Minibinder variants against a YbaB/EbfC family nucleoid-associated protein

The target is a nucleoid-associated protein of the YbaB/EbfC family from Candidatus Ryanbacteria.

Target sequence: MRETCVFRNSKYSIKIMFDKLKDMYQMQKQAREMQALLGAERAVGSSKDGVIQITLSGSFDVVDVVVTDGAQLTKDVVQKDIKEAFTDAQQKVKGILMQKFKGMV

Starting minibinder sequence: NDDDDAANNNGHLSRKAILIIIFAQQLIKLLAMFGDKKSKKLIKKLEKIIELLLTKGNKAVKEAKEEFKEVLEEMV

Backbone model:
Amino acid sequence: MRETCVFRNSKYSIKIMFDKLKDMYQMQKQAREMQALLGAERAVGSSKDGVIQITLSGSFDVVDVVVTDGAQLTKDVVQKDIKEAFTDAQQKVKGILMQKFKGMV
Amino acid sequence: NDDDDAANNNGHLSRKAILIIIFAQQLIKLLAMFGDKKSKKLIKKLEKIIELLLTKGNKAVKEAKEEFKEVLEEMV
Repeated sequence: MRETCVFRNSKYSIKIMFDKLKDMYQMQKQAREMQALLGAERAVGSSKDGVIQITLSGSFDVVDVVVTDGAQLTKDVVQKDIKEAFTDAQQKVKGILMQKFKGMV
Repeated sequence: NDDDDAANNNGHLSRKAILIIIFAQQLIKLLAMFGDKKSKKLIKKLEKIIELLLTKGNKAVKEAKEEFKEVLEEMV
């Protein structure tokens, strides 16, 4: 089932599927290795006012959120700062992916 | 890294093809978290890139690379 990693219908020939089974094993091995490497990467995004920082992993998990002590936090400020910090972190993770992609080509 | 070039040349998908598939799968994971129309559109593009490589193999790597680059640029 997972070995098909094929998102299309069953019109493909049996020979093509058997060739892809061997590639699926190699893909699973390299996927585990790549996921571990990406999961170790960190990107910190900050709101423009510096009040909120969000840390994303290279696998796009939120690993930390920090709010600066002493900041006056209204609902509108918090909502804005979360959006800004996440967007900033997302752009930095994009940079990590672009760097890894360039390294493989 | 020890599987870079030589181990994957024997009729298998190249290391570059495999890495594009892996990066596309990681981006699908991220985009699935958002649920908006733009993210769903990008997921479909990434799924087509994976299908292209699984269907056409190593000869599609150049096309898949360009399509993947376009997705990264669209992610704002």

All structures and binding outcomes here come from computed predictions, and none is measured.

K16L is predicted to leave the binder sticking to the target much as before. The mutation replaces a charged lysine in the binder's second helix with a hydrophobic leucine. Neither the starting design nor this mutant can be placed reliably on the target, so there are no contacts to compare. The starting design serves as the current lead.

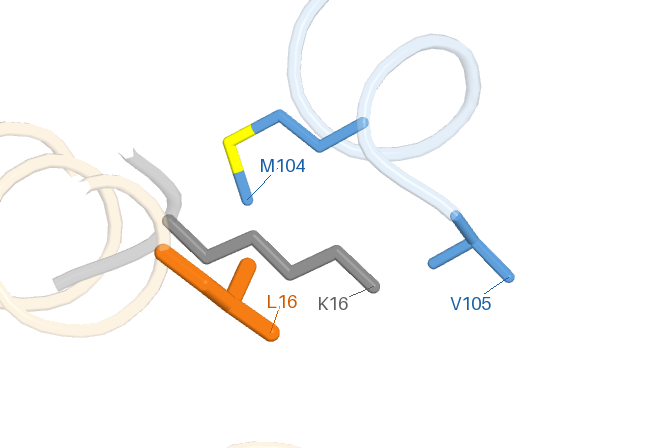
The K16L site, with the old side chain in gray, the new one in orange, and target residues Met104 and Val105 in blue. In every panel, a dashed line is a polar contact in that particular model; some don't hold up in repeat predictions, and the text doesn't count them.

The computed effect of K16W on affinity is neutral. A large aromatic ring at the same position leaves the binding mode as uncertain as it is with lysine or leucine. Extra hydrophobic surface here seems insufficient to anchor the binder, and Lys16 stays.

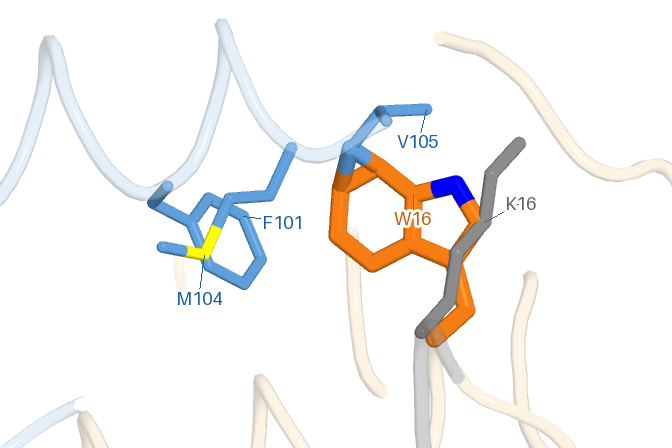
The K16W site with target residues Phe101, Met104 and Val105.

Modelled in complex with the target, the I50V mutant seems no different as a binder. It shortens a hydrophobic side chain in the binder's third helix by one carbon. The current lead gives no dependable view of Ile50 in the complex, and Val50 makes no consistent contact with the target. The mutation is not carried forward.

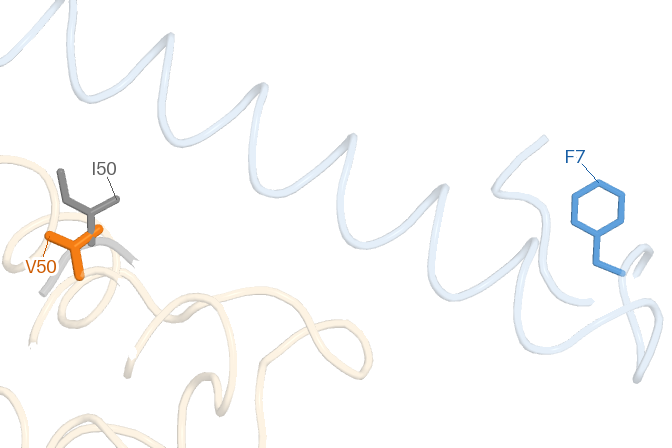
The I50V site with target residue Phe7.

With K29Q, the binder is expected to hold the target about as tightly as the current lead does. This removes a positive charge from the second helix while keeping the position polar. The new Gln29 finds no lasting partner on the target, which fits the lack of effect, and the lysine is retained.

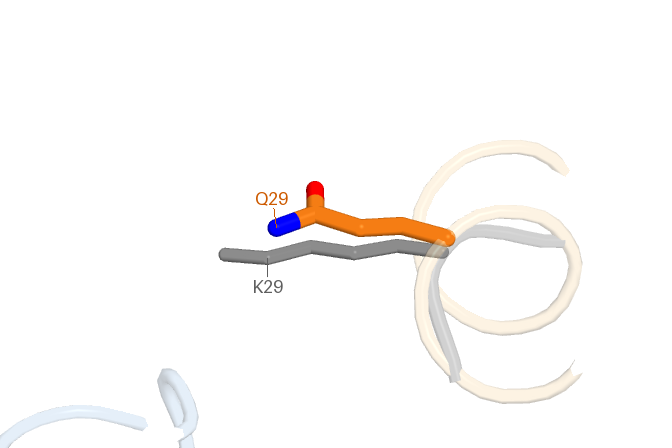
The K29Q site, with the old binder overlaid on the new pose and no target residue near enough to draw.

I20L is affinity-neutral in the prediction. The swap, also in the second helix, preserves size and hydrophobicity and moves only the branch point of the side chain. The binder's placement is uncertain with either residue, so contacts cannot explain the result. The current lead is unchanged.

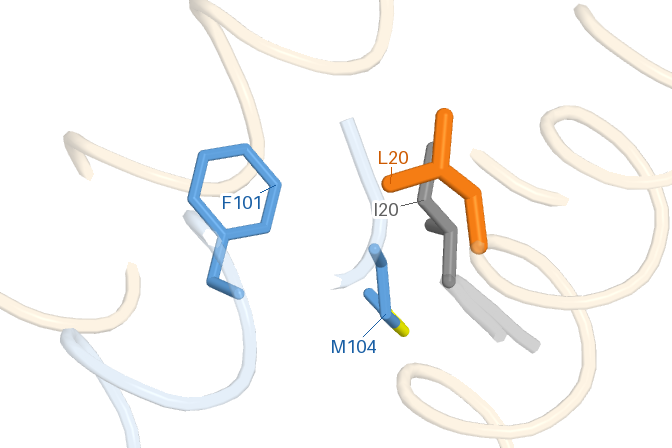
The I20L site with target residues Phe101 and Met104.

In the modelled complex, the F23Y mutant appears to bind about as well as the current lead. Tyrosine adds a hydroxyl to an aromatic ring on the second helix, which allows hydrogen bonding but makes the ring more costly to bury. Neither version settles into a trustworthy pose in which to judge those effects, and the binder keeps Phe23.

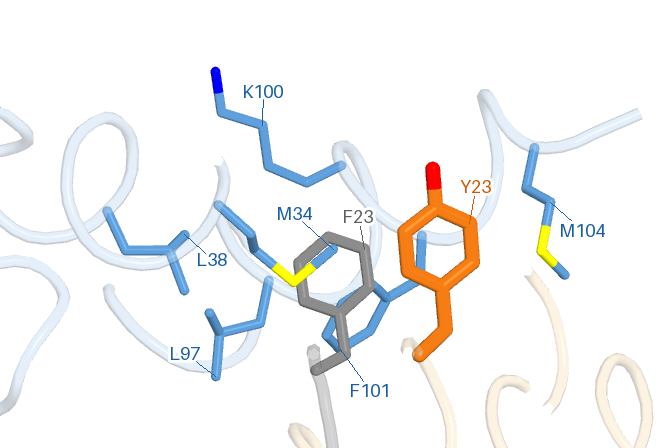
The F23Y site with target residues Met34, Leu38, Leu97, Lys100, Phe101 and Met104.

Put simply, L30K is predicted to make the binder stick to the target less tightly. It puts a long, positively charged side chain in place of a leucine on the second helix. No reliable contacts are available before or after, so it is only an inference that this position needs to be nonpolar. The mutation is dropped.

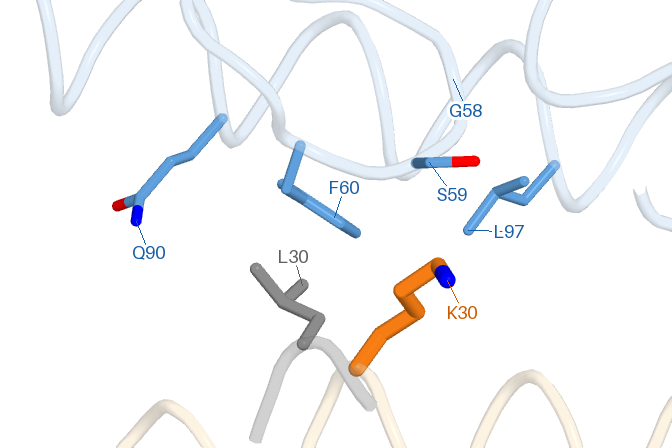
The L30K site with target residues Gly58, Ser59, Phe60, Gln90 and Leu97.

For T55Q, the predicted effect on affinity is neutral. A short polar side chain in the third helix becomes a longer one, but even with that reach the binder's Gln55 does not engage the target consistently. The starting design remains the current lead.

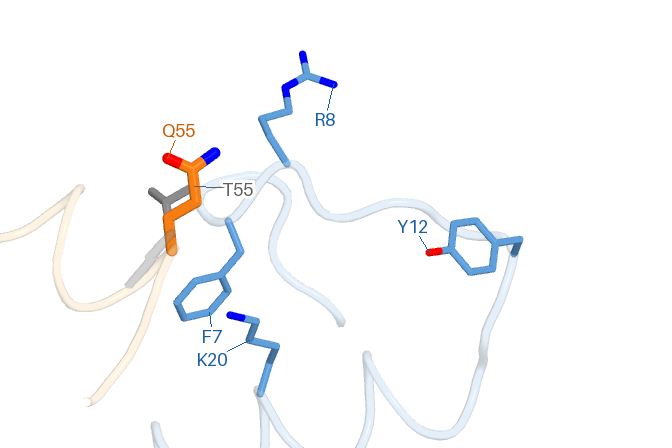
The T55Q site with target residues Phe7, Arg8, Tyr12 and Lys20.

The K69I mutant, modelled with the target, appears to be a far stronger binder. Where the starting design has no dependable binding mode, the new Ile69 in the fourth helix rests against target Met98 and Phe101. These two residues lie about one helical turn apart and form a nonpolar patch. A lysine would pay to bury its charge there, whereas isoleucine can cover the patch with hydrocarbon, which probably helps fix the binder in place. This mutant becomes the current lead.

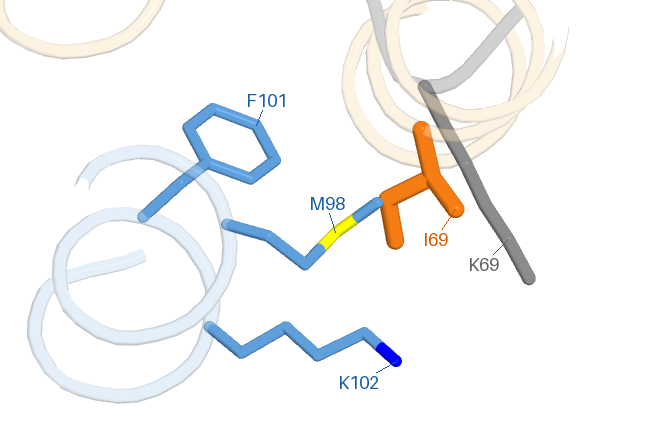
The K69I site with target residues Met98, Phe101 and Lys102.

Adding K16S is expected to leave the binder's grip on the target about the same. In the current lead, binder Lys16 lies against Val105 at the target's C-terminus, and the shorter serine only grazes that residue. Meanwhile, binder Arg15 gains a hydrogen bond to the backbone of target Met104. The two changes may offset each other, although the leucine and tryptophan results also suggest that position 16 is simply tolerant. The mutation is not kept.

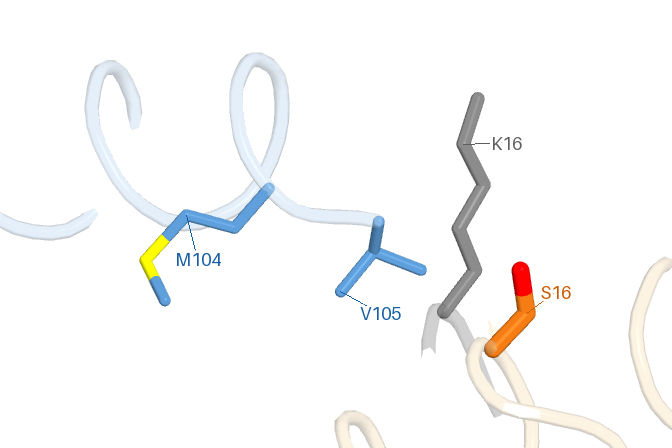
The K16S site with target residues Met104 and Val105.

L72Q is computed to be affinity-neutral. Binder Leu72, in the fourth helix, contacts target Met98 and makes a backbone hydrogen bond to target Lys94, and glutamine keeps only the Met98 contact. Elsewhere, binder Leu30 picks up target Lys94 and binder Met33 picks up target Phe60, while binder Lys16 loses target Val105 and binder Ile69 loses target Phe101. A flexible polar residue of roughly leucine's size thus seems acceptable, with contacts redistributed for no net gain. The current lead keeps Leu72.

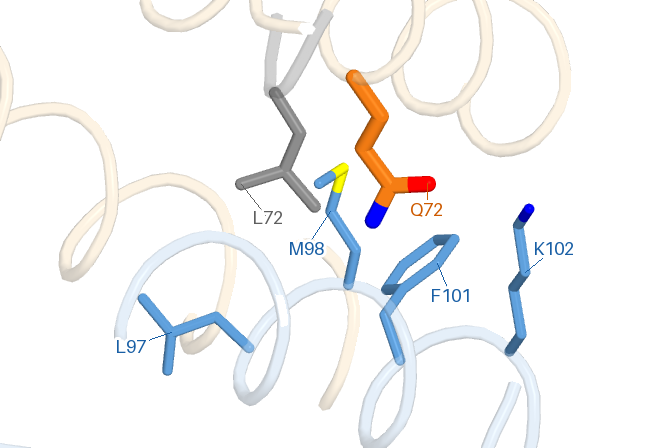
The L72Q site with target residues Leu97, Met98, Phe101 and Lys102.

Modelled on the target, the I22V mutant looks like a stronger binder than the current lead. Position 22 is in the second helix, and both isoleucine and valine sit against target Gln30, Ala31 and Met34. Because the partners are the same, the contacts alone do not explain the gain. One possibility is that the smaller side chain fits more comfortably against this target helix. The mutation is kept, making I22V/K69I the current lead.

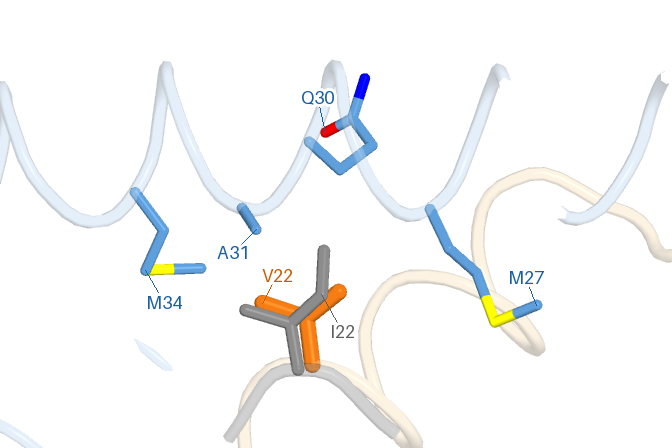
The I22V site with target residues Met27, Gln30, Ala31 and Met34.

N10M is predicted to leave the binder attached about as tightly as before. Neither asparagine nor methionine at this first-helix position stays in contact with the target. Farther away, binder Val22 gains target Met27, and binder Glu73 and Val76 form backbone hydrogen bonds to target Lys94 and Gln91, respectively. Binder Phe34 loses its packing with target Gln90, as does binder Met75 with target Lys94. These shifts bring no apparent advantage, and the mutation is set aside.

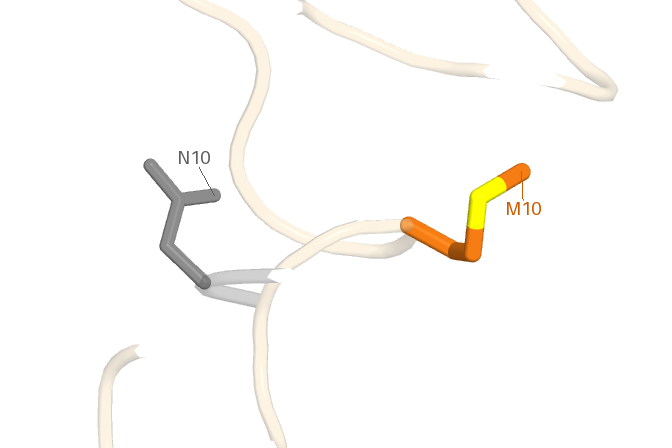
The N10M site, with the old binder overlaid on the new pose and no target residue near enough to draw.

The predicted effect of L30I is strongly affinity-enhancing. Binder Leu30 touches Phe60 in a target loop, and isoleucine reaches both Phe60 and its neighbour Ser59. Other residues of the binder's second helix gain partners too: Val22 meets target Met27, Gln26 meets target Met34, and Phe34 moves from target Gln90 to target Phe60. Packing is lost between binder Phe23 and target Val105, and between binder Met75 and target Lys94.

Leucine and isoleucine are the same size, so the benefit probably comes from shape, with branching nearer the backbone seating the helix better against the loop. Together with L30K, this suggests a site that prefers a nonpolar side chain and is sensitive to its geometry. The current lead is now I22V/L30I/K69I.

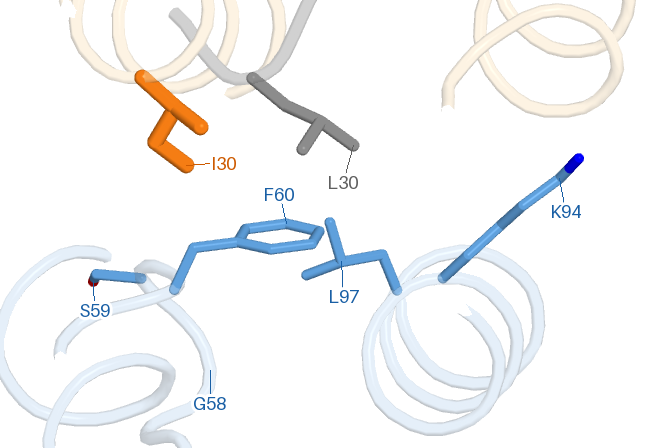
The L30I site with target residues Gly58, Ser59, Phe60, Lys94 and Leu97.

In the computed complex, the L72F mutant appears to be a far weaker binder. Phenylalanine touches the same target residues as leucine, namely Leu97, Met98 and Phe101, but its neighbours are disturbed. Binder Ile69 loses target Met98, binder Glu73 loses its backbone hydrogen bond to target Lys94, and binder Met75 leaves target Phe60. New contacts from binder His12, Phe34 and Met75 to target Lys22, Gln90 and Lys94, respectively, do not compensate.

Since glutamine is tolerated here in an earlier background, the likely problem is the bulk and rigidity of the ring, which may wedge the fourth helix out of its close fit. The mutation is rejected.

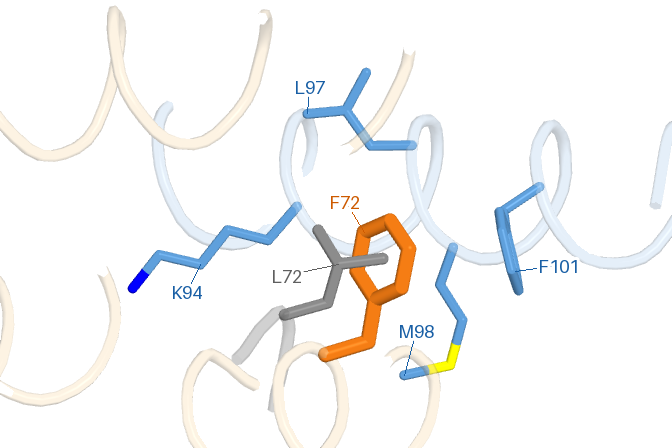
The L72F site with target residues Lys94, Leu97, Met98 and Phe101.

With E74M, the binder is expected to stick to the target just about as before. Glu74, near the end of the binder's fourth helix, only brushes target Lys94, and methionine does the same. Neither the negative charge nor the hydrophobic replacement seems to matter at so marginal a contact, and the current lead stands.

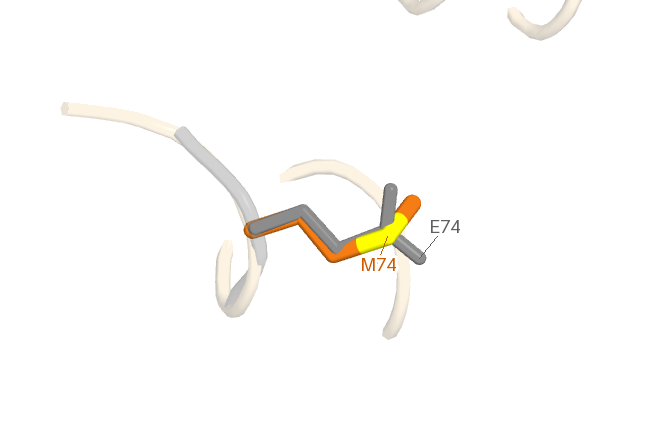
The E74M site, with no target residue near enough to draw.

The best design overall is I22V/L30I/K69I. It is predicted to bind far better than the starting design, and its interface is modelled with confidence.

Final sequence: NDDDDAANNNGHLSRKAILIIVFAQQLIKILAMFGDKKSKKLIKKLEKIIELLLTKGNKAVKEAKEEFIEVLEEMV

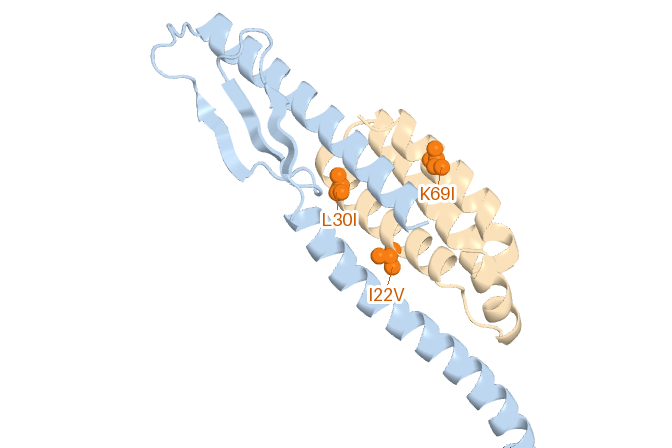
The whole final complex, with the target in pale blue, the binder in pale orange, and the side chains changed by I22V/L30I/K69I as orange spheres.

The predictions favor a binder that presents a mostly hydrophobic face from its second and fourth helices. On the fourth helix, Ile69 and Leu72 cover target Met98 and Phe101, with Leu72 also reaching target Leu97. Binder Ile20, Phe23, Lys65 and Phe68 gather around target Phe101 as well. On the second helix, Ile18, Val22 and Gln26 follow the target helix from Gln26 to Gln35. Binder Ile30, Phe34, Met75 and Val76 meet the target loop at Phe60, and binder Glu73 and Met75 add backbone hydrogen bonds to target Lys94.

The favored side chains are compact, branched and aliphatic: isoleucine at binder positions 30 and 69, valine at 22, and leucine at 72, where glutamine is also tolerated. The predictions argue against lysine at 30 or 69 and against a bulky phenylalanine at 72. The substitutions tried at binder positions 10, 16 and 74 make little difference to predicted binding. The same holds at 20, 23, 29, 50 and 55, but those results come only from the poorly anchored starting design, so they do not show that interface residues such as Ile20 and Phe23 are free to change.